# Substitutions in an antibody Fv against a molybdopterin synthase sulfur carrier subunit

The target was the *Corynebacterium* molybdopterin synthase sulfur carrier subunit: MTEPSTTTGHTAPTATRTATLTFFASAAEAAGQPRTDVVVHDGDTYRDVLRRSAEGNDRLARIVDGSAVFAAGELVRDLDRPATVDQIDVLPPFAGG

The starting binder was an antibody Fv: VH: QVQLVQSGAEVKKPGSSVKVSCKASGYTSRYYAINWVRQAPGQGLEYLGIIAVYYGEINYNEKFKGRVTITADKSTSTAYMELSSLRSEDTAVYYCARSSLFYEEIKRLGRVWGQGTMVTVSS VL: DVVMTQSPLSLPVTLGQPASISCRSSQSLVDLYGKNDLYWFQQRPGQSPRRLIYQASNRDSGVPDRFSGSGSGTDFTLKISRVEAEDVGVYYCMQGVRANKTFGQGTKLEIK

Predicted starting complex, target first:
């Protein structure tokens, strides 16, 4: 393990970062605000980030589960892929129901 | 001030297609949707579908699915509605109307409507 | 689809008198937030529709206060307290509770 050539036998702590989630429509109402910041741990999927954003909020969690999710304007087709983009938009269906 | 400006009137033969444009001007936010509604002469209003212009998300009235195609060009803030396999009963004024993607304005089919585009289908 | 039924379909009114238009839906229009997702539009002759009322009872900016909306669930009413000549046109209710929005048949208001 030179690997990174930094240390032997010890891996640096997983880096964290902040993603900004923009909630539209019913998601914004359930969240109580149009935007929120969520801590993203290395290895998190988009699903992990979305669930963290709705922690303790069953209504928001249900709405998010039914929503289209965009990372930097691009549709995320598989939520179980790694969350590598800091700007995430949550767009629920156009009408309640 | 926000305006929606639609393309001009069209006369079409049965079996052909028509594509109507709706350009949003005077508005800089990308967080909006364009709804399409039509009105046959002397008749009521009929909903066709909606597109979130920046995101490309679409919902169609199932009655028209397969004949209607709604698209958008986010770089020009323009939405398009194309209706194929035209029949005489598709003769109508076609309207676009704006709605916001934010909750405070969502569920409110917009106050802002285009001027309408008359499409006449005749042999 | 949610069926919207207006009554009456033709409404001749004497200038200065009140007018009332009924709209009934085949399903409840109460959304996930407890709001009645019912809208009223006015279409003057030769013009695009104009939204008057949103969420059953809220008047849009610039709409005269002689217009009011009421009702809940499946049964809604638009009232004009004193009809003016400029109120001539067709009035539509619309539900927004489903993605596929549906309209009533329209009520033609005219001065007799």
């Amino acid at each position: 393990m030179t690997e990174p050539s930094t240390t032997t036998g010890h891996t640096a702590p997983t880096a964290t970062r902040t993603a900004t989630l923009t909630f539209f429509a019913s998601a914004a109402e359930a969240a109580g605000q149009p935007r929120t910041d969520v801590v993203v741990h290395d290895g998190d999927t988009y699903r992990d980030v979305l669930r963290r954003s709705a922690e303790g909020n069953d209504r928001l969690a249900r709405i998010v589960d039914g929503s289209a999710v965009f990372a930097a304007g691009e549709l995320v087709r598989d939520l179980d892929r790694p969350a590598t983009v800091d700007q995430i938009d949550v767009l629920p269906p156009f009408a309640g129901g | 001030q926000v305006q929606l400006v639609q393309s001009g009137a069209e006369v079409k033969k049965p079996g052909s297609s028509v594509k109507v444009s709706c350009k949003a001007s005077g508005y800089t936010s990308r967080y909006y949707a364009i709804n399409w509604v039509r009105q046959a002469p002397g008749q009521g209003l009929e909903y066709l579908g909606i597109i979130a212009v920046y995101y490309g998300e679409i919902n169609y009235n199932e009655k028209f699915k397969g004949r209607v195609t709604i698209t958008a060009d986010k770089s020009t803030s323009t939405a398009y509605m194309e209706l194929s396999s035209l029949r005489s009963e598709d003769t109508a004024v076609y309207y676009c109307a704006r709605s916001s993607l934010f909750y405070e304005e969502i569920k409110r089919l917009g106050r802002v409507w285009g001027q309408g585009t008359m499409v006449t289908v005749s042999s | 689809d949610v069926v919207m039924t207006q009554s009456p379909l033709s409404l001749p009114v004497t200038l200065g008198q009140p007018a009332s238009i009924s709209c009934r839906s085949s399903q409840s229009l109460v959304d996930l937030y407890g709001k009645n997702d019912l809208y009223w539009f006015q279409q003057r002759p030769g013009q695009s529709p104009r939204r008057l009322i949103y969420q059953a009872s809220n008047r849009d900016s610039g709409v005269p206060d002689r217009f009011s909306g009421s009702g809940s669930g499946t049964d809604f009413t638009l009232k004009i307290s004193r009809v003016e000549a400029e109120d001539v046109g067709v009035y539509y209710c619309m539900q927004g509770v489903r993605a596929n929005k549906t309209f009533g048949q329209g009520t033609k208001l005219e001065i007799k």

The site comprised a largely nonpolar strand surface (Phe24, Ala68, Phe70, Asp89, Leu91), a helical patch near Ala25 (Ser26, Glu29, Ala30, Arg59, Arg62, Ile63), and the C-terminal tail from Phe94 to Gly97. Heavy- and light-chain residues carry the prefixes H: and L:, target residues carry none, and numbering is sequential along each chain. All structures and effects were computed rather than measured by experiment.

## H:Leu101 to Ile

Changing H:Leu101 to Ile was predicted to impair binding severely relative to the start. In CDR-H3, the leucine had packed against Phe24 and Leu91 and formed a main-chain hydrogen bond with Ala25. The mutant could not be placed reliably, suggesting that side-chain shape mattered here as well as hydrophobicity.

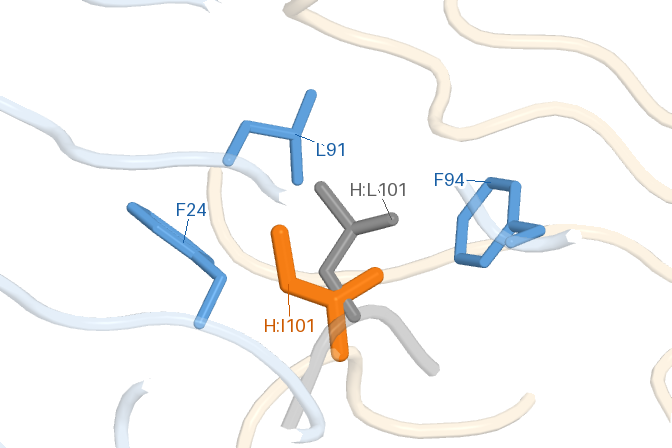
H:Leu101 to Ile, with the old side chain in gray, the new one in orange, and target Phe24, Leu91 and Phe94 in blue. These views use one predicted model apiece and draw its polar contacts as dashes; some don't hold up in repeat predictions, and the text doesn't count them.

## H:Ile58 to Thr

With H:Ile58 changed to Thr, predicted affinity increased, and this mutant became the running best. Both residues only grazed Phe94 from CDR-H2, so the contacts did not explain the gain.

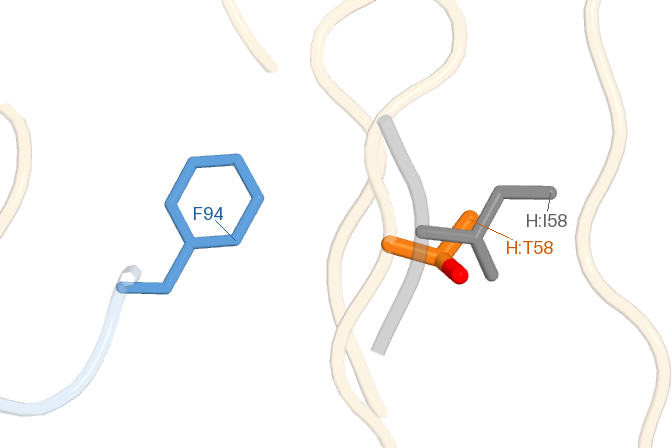
H:Ile58 to Thr beside target Phe94.

## H:Ile50 to Leu and H:Leu101 to Gly

Combining H:Ile50 to Leu with H:Leu101 to Gly was predicted to be highly damaging. The original residues had contacted Phe94 and the Phe24–Leu91 surface, respectively, and no dependable complex emerged without them. Removing the side chain at H:101 was a plausible cause, although neither substitution was tested alone.

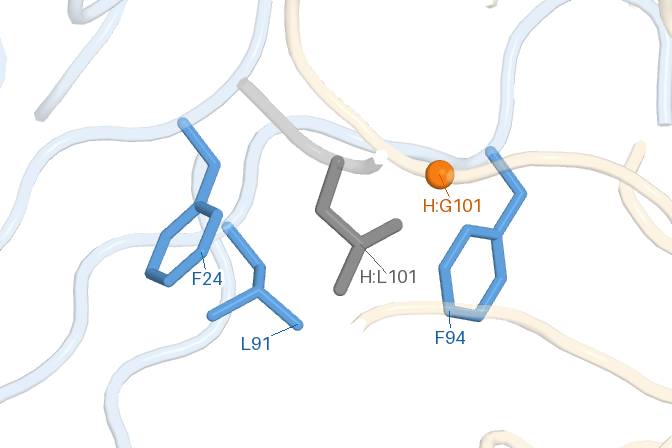
H:Leu101 to Gly with target Phe24, Leu91 and Phe94.

## H:Thr58 to Leu

The substitution of H:Thr58 to Leu lowered predicted affinity. Leucine, like threonine, scarcely reached Phe94, so its larger nonpolar surface added no evident packing.

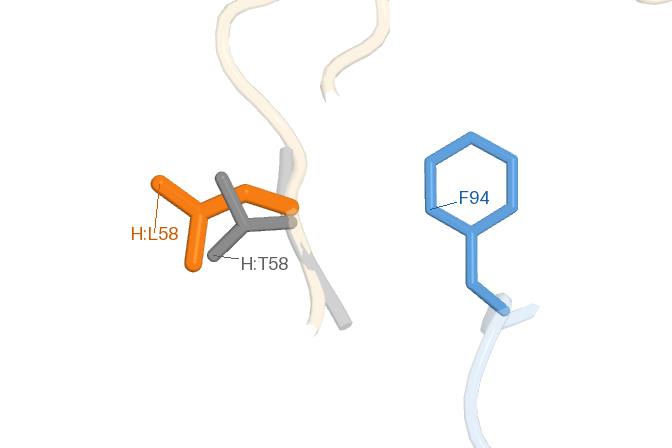
H:Thr58 to Leu near target Phe94.

## H:Thr58 to Val

H:Thr58 to Val was expected to hurt binding. The marginal contact with Phe94 persisted. Since valine resembles threonine in shape, and isoleucine and leucine also fared worse, the hydroxyl may have been the useful feature.

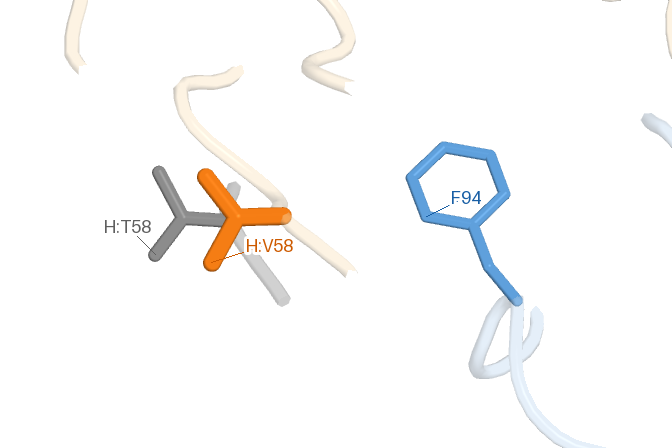
H:Thr58 to Val near target Phe94.

## L:Ala99 to Ile

When L:Ala99 was changed to Ile, predicted affinity decreased sharply. This CDR-L3 alanine had rested against Ala95, whereas the mutant had no well-defined binding mode. A branched side chain may have crowded the target's tail.

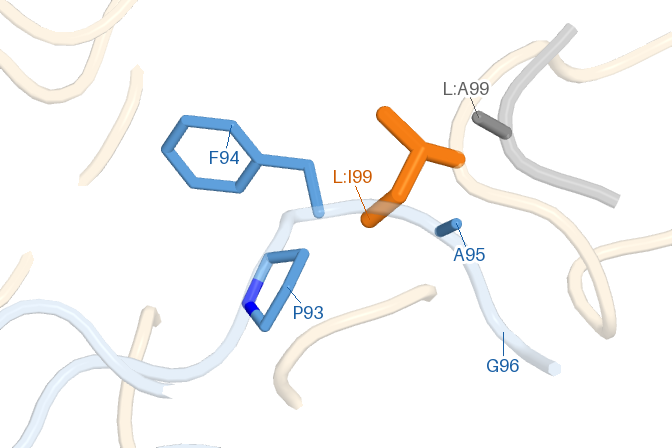
L:Ala99 to Ile, overlaid on the earlier pose, with target Pro93, Phe94, Ala95 and Gly96.

## L:Ala99 to Tyr

L:Ala99 to Tyr gave a much lower predicted affinity than the running best. Again, the contact with Ala95 gave way to an uncertain placement. The similar results for aliphatic and aromatic replacements pointed to limited space.

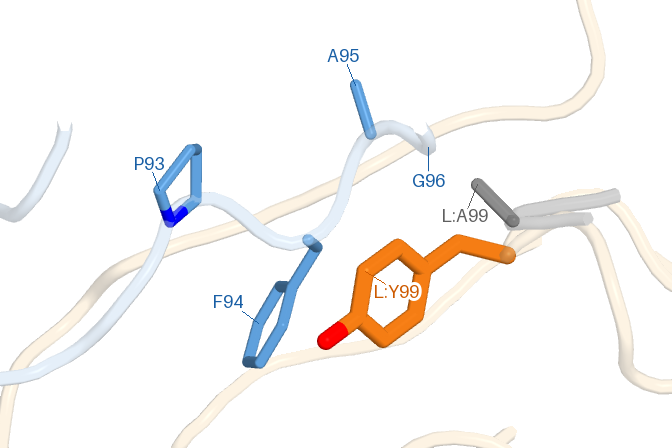
L:Ala99 to Tyr beside target residues Pro93 through Gly96.

## H:Phe102 to Asp

Changing H:Phe102 to Asp was predicted to impair binding. The CDR-H3 ring had covered Thr22, Phe24 and Pro34, while aspartate merely brushed Ala25. H:Tyr54 also lost contact with Gly73, although L:Leu32 gained a backbone hydrogen bond to Arg59. Placing a charge beside a largely nonpolar surface may have been costly.

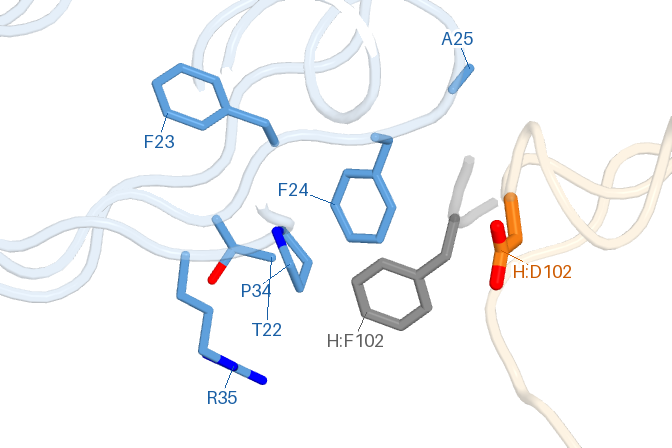
H:Phe102 to Asp with target Thr22, Phe24, Ala25 and Pro34.

## H:Leu101 to Ile and L:Arg98 to Leu

Together, H:Leu101 to Ile and L:Arg98 to Leu were expected to hurt binding greatly. L:Arg98 had only skimmed Gly96, whereas H:Leu101 had engaged Phe24, Ala25 and Leu91. The mutant yielded no trustworthy pose. The isoleucine had already behaved this way alone, so the light-chain substitution's own effect remained unknown.

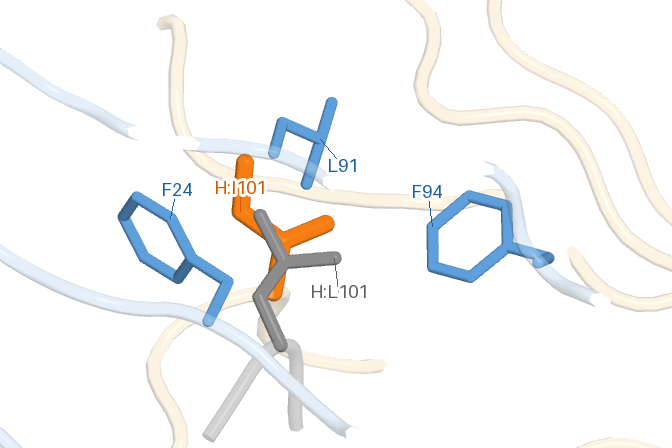
H:Leu101 to Ile among target Phe24, Leu91 and Phe94.

## H:Glu57 to Tyr and L:Tyr33 to Leu

The pairing of H:Glu57 to Tyr with L:Tyr33 to Leu was predicted to improve binding greatly, and both were carried forward. In CDR-H2, tyrosine retained the glutamate's contacts with Ala68, Phe70 and Phe94, though not Leu91. An aromatic ring probably suited these nonpolar neighbors better than a carboxylate. In CDR-L1, leucine gave up a hydrogen bond to the Ser26 backbone but still lay against Ser26, Glu29 and Arg59, adding Ala30 and Ile63.

The pose also shifted. H:Tyr55 exchanged Leu91 for Gly73, L:Leu32 reached Ile63, and L:Asp37 hydrogen-bonded to the Gly96 backbone, while H:Phe102 left Thr22 and L:Ala99 left Ala95. Neither substitution could be credited separately.

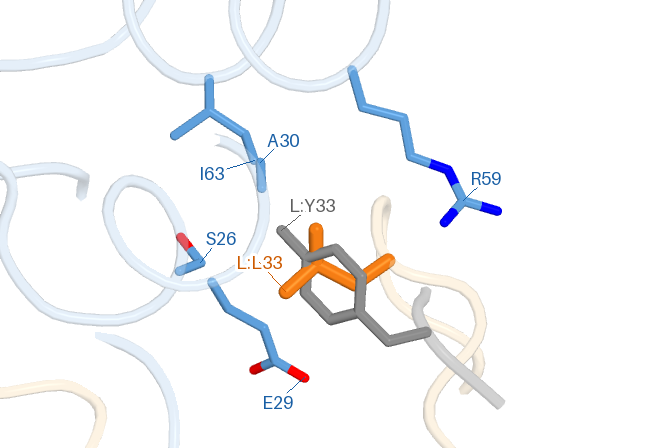
L:Tyr33 to Leu with target Ser26, Glu29, Ala30, Arg59 and Ile63.

## H:Tyr55 to Arg and L:Leu32 to Phe

For the mutant combining H:Tyr55 to Arg and L:Leu32 to Phe, predicted affinity was far lower. The tyrosine had spanned Phe24, Phe70, Gly73 and Asp89, hydrogen-bonding to the last, and the leucine had met Ile63. No reliable complex was obtained. Lost aromatic packing on the strands or excess bulk at the helix could have been responsible.

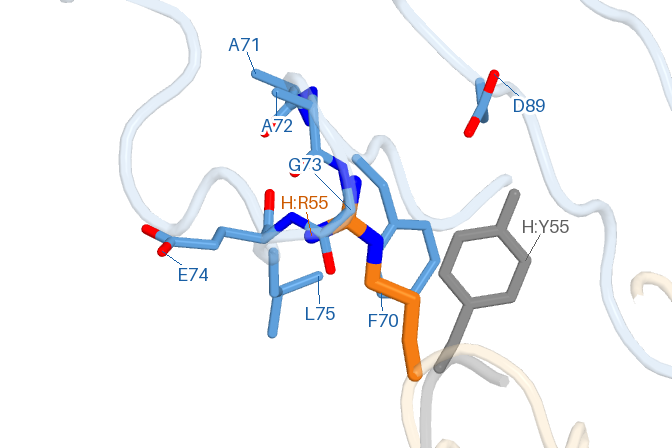
H:Tyr55 to Arg, overlaid on the earlier pose, with target Phe70, Gly73, Leu75 and Asp89.

## L:Tyr39 to His

L:Tyr39 to His was predicted to be tolerated, with essentially no change, and was not retained. Tyrosine had lain against Gly96 and Gly97, while histidine made no persistent contact. New packing of H:Ile106 with Phe94 and L:Asp31 with Gly96 may have compensated, although other contacts with Ala25, Ile63 and Gly96 disappeared and H:Glu104 approached the like-charged Glu29.

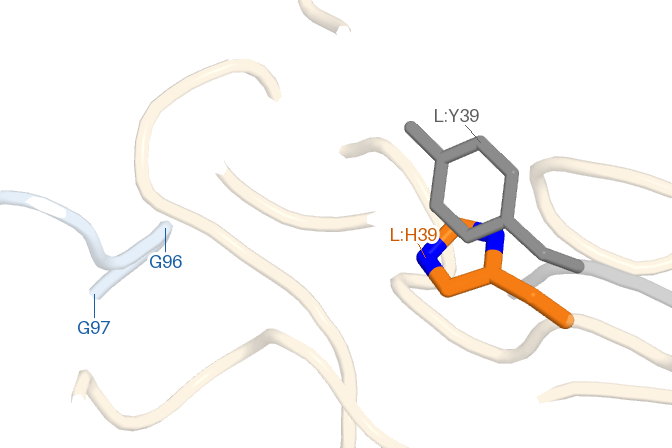
L:Tyr39 to His beside target Gly96 and Gly97.

## H:Tyr57 to Leu and L:Leu32 to Glu

On changing H:Tyr57 to Leu and L:Leu32 to Glu, predicted affinity decreased. H:Leu57 kept Phe94 and gained Leu91 but lost Ala68 and Phe70. L:Glu32 no longer met Ile63 and only brushed Ser26 and Gly96. Both substitutions gave up nonpolar contacts, so either might have contributed.

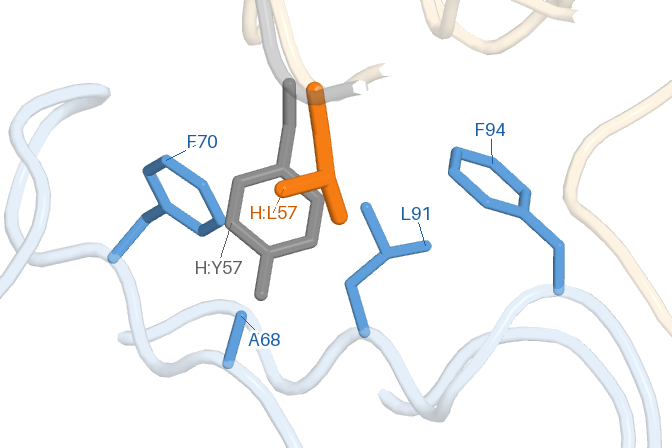
H:Tyr57 to Leu with target Ala68, Phe70, Leu91 and Phe94.

## H:Phe102 to Val and H:Leu109 to Thr

Introducing H:Phe102 to Val with H:Leu109 to Thr was predicted to be advantageous, giving a new running best. The phenylalanine had contacted Phe24, and the leucine Gly96 and Gly97. Neither replacement touched the target consistently, although H:Tyr57 now reached Leu75. The contacts offered little explanation for the gain, but the ring at H:102 appeared dispensable here, suggesting that aspartate's earlier penalty involved its charge.

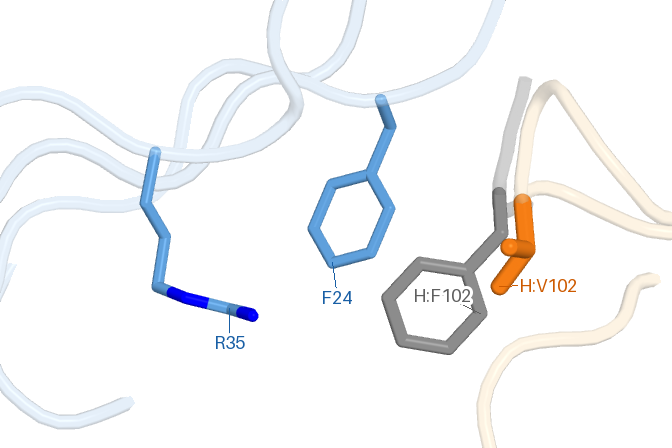
H:Phe102 to Val near target Phe24 and Arg35.

## H:Tyr57 to Leu and L:Leu33 to Asp

H:Tyr57 to Leu, combined with L:Leu33 to Asp, was predicted to be severely damaging. H:Leu57 lost Phe70 and Leu75 while gaining Leu91, which H:Leu101 no longer contacted. L:Asp33 formed a salt bridge with Arg59, but lost Ser26, Ala30 and Ile63 and sat close to Glu29. Repulsion and reduced packing together probably outweighed the new ion pair.

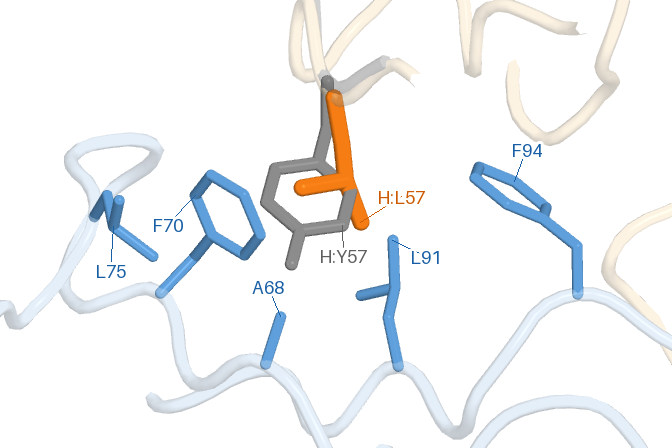
H:Tyr57 to Leu with target Ala68, Phe70, Leu75, Leu91 and Phe94.

## H:Leu101 to Trp and L:Leu32 to Trp

Changing both H:Leu101 and L:Leu32 to Trp lowered predicted affinity steeply. H:Trp101 contacted Leu91 and Phe94 but lost Phe24 and the hydrogen bond with Ala25, while L:Trp32 kept Ile63 and exchanged Arg62 for Pro93. Packing of H:Tyr55 with Asp89 and H:Tyr103 with Glu29 also disappeared, suggesting that one or both bulky rings disturbed the wider interface.

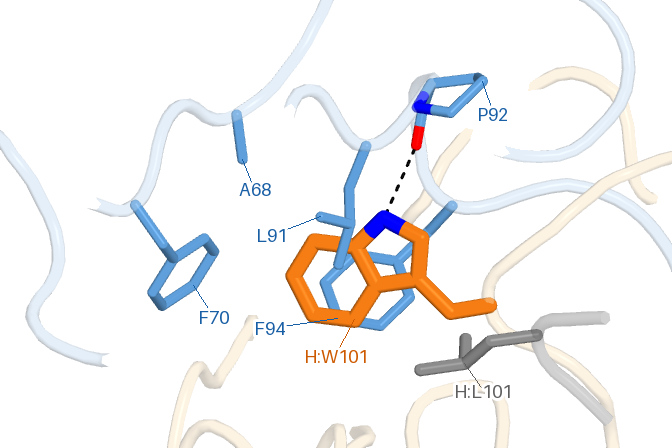
H:Leu101 to Trp, with the old binder overlaid on the new pose, near target Phe70, Leu91 and Phe94.

## The resulting design and the target's preferences

The best design overall carried H:Glu57 to Tyr, H:Ile58 to Thr, H:Phe102 to Val, H:Leu109 to Thr and L:Tyr33 to Leu. Its predicted affinity was much higher than that of the start, and its interface was modelled with confidence.

Its sequence was: VH: QVQLVQSGAEVKKPGSSVKVSCKASGYTSRYYAINWVRQAPGQGLEYLGIIAVYYGYTNYNEKFKGRVTITADKSTSTAYMELSSLRSEDTAVYYCARSSLVYEEIKRTGRVWGQGTMVTVSS VL: DVVMTQSPLSLPVTLGQPASISCRSSQSLVDLLGKNDLYWFQQRPGQSPRRLIYQASNRDSGVPDRFSGSGSGTDFTLKISRVEAEDVGVYYCMQGVRANKTFGQGTKLEIK

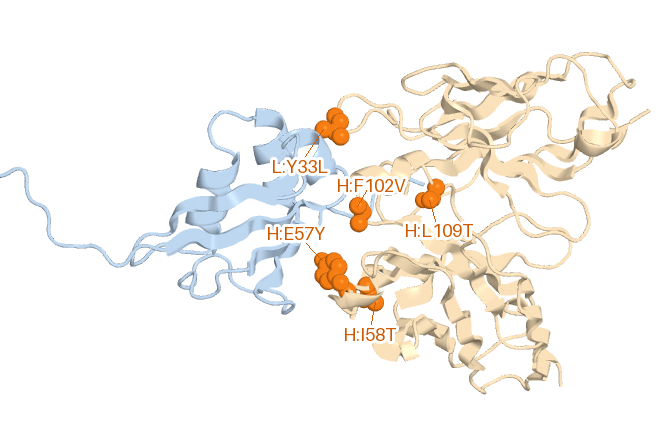
The whole final complex, with the target in pale blue, the binder in pale orange, and side chains differing from the start as orange spheres.

On the strands, the predictions favored leucine at H:101 against Phe24 and Leu91, and tyrosines at H:55 and H:57 over Phe70, the former also bonding to Asp89. At the helices, they favored medium-sized aliphatic residues at L:32 and L:33 against Ile63, while L:Lys35 paired with Glu29. In the modelled tail, Phe94 lay among H:Ile50, H:Ala52, H:Tyr57 and H:Asn59, and the backbone hydrogen-bonded to H:Arg111 and several light-chain residues. A small residue was preferred at L:99, as were threonine at H:58 and the combination of H:Val102 and H:Thr109, although these three made little direct contact.

The predictions argued against replacing H:Leu101, enlarging L:Ala99 or placing aspartate at H:102. On the less certain evidence of paired substitutions, they also disfavored arginine at H:55, leucine at H:57, and acidic or bulky aromatic side chains at L:32 and L:33.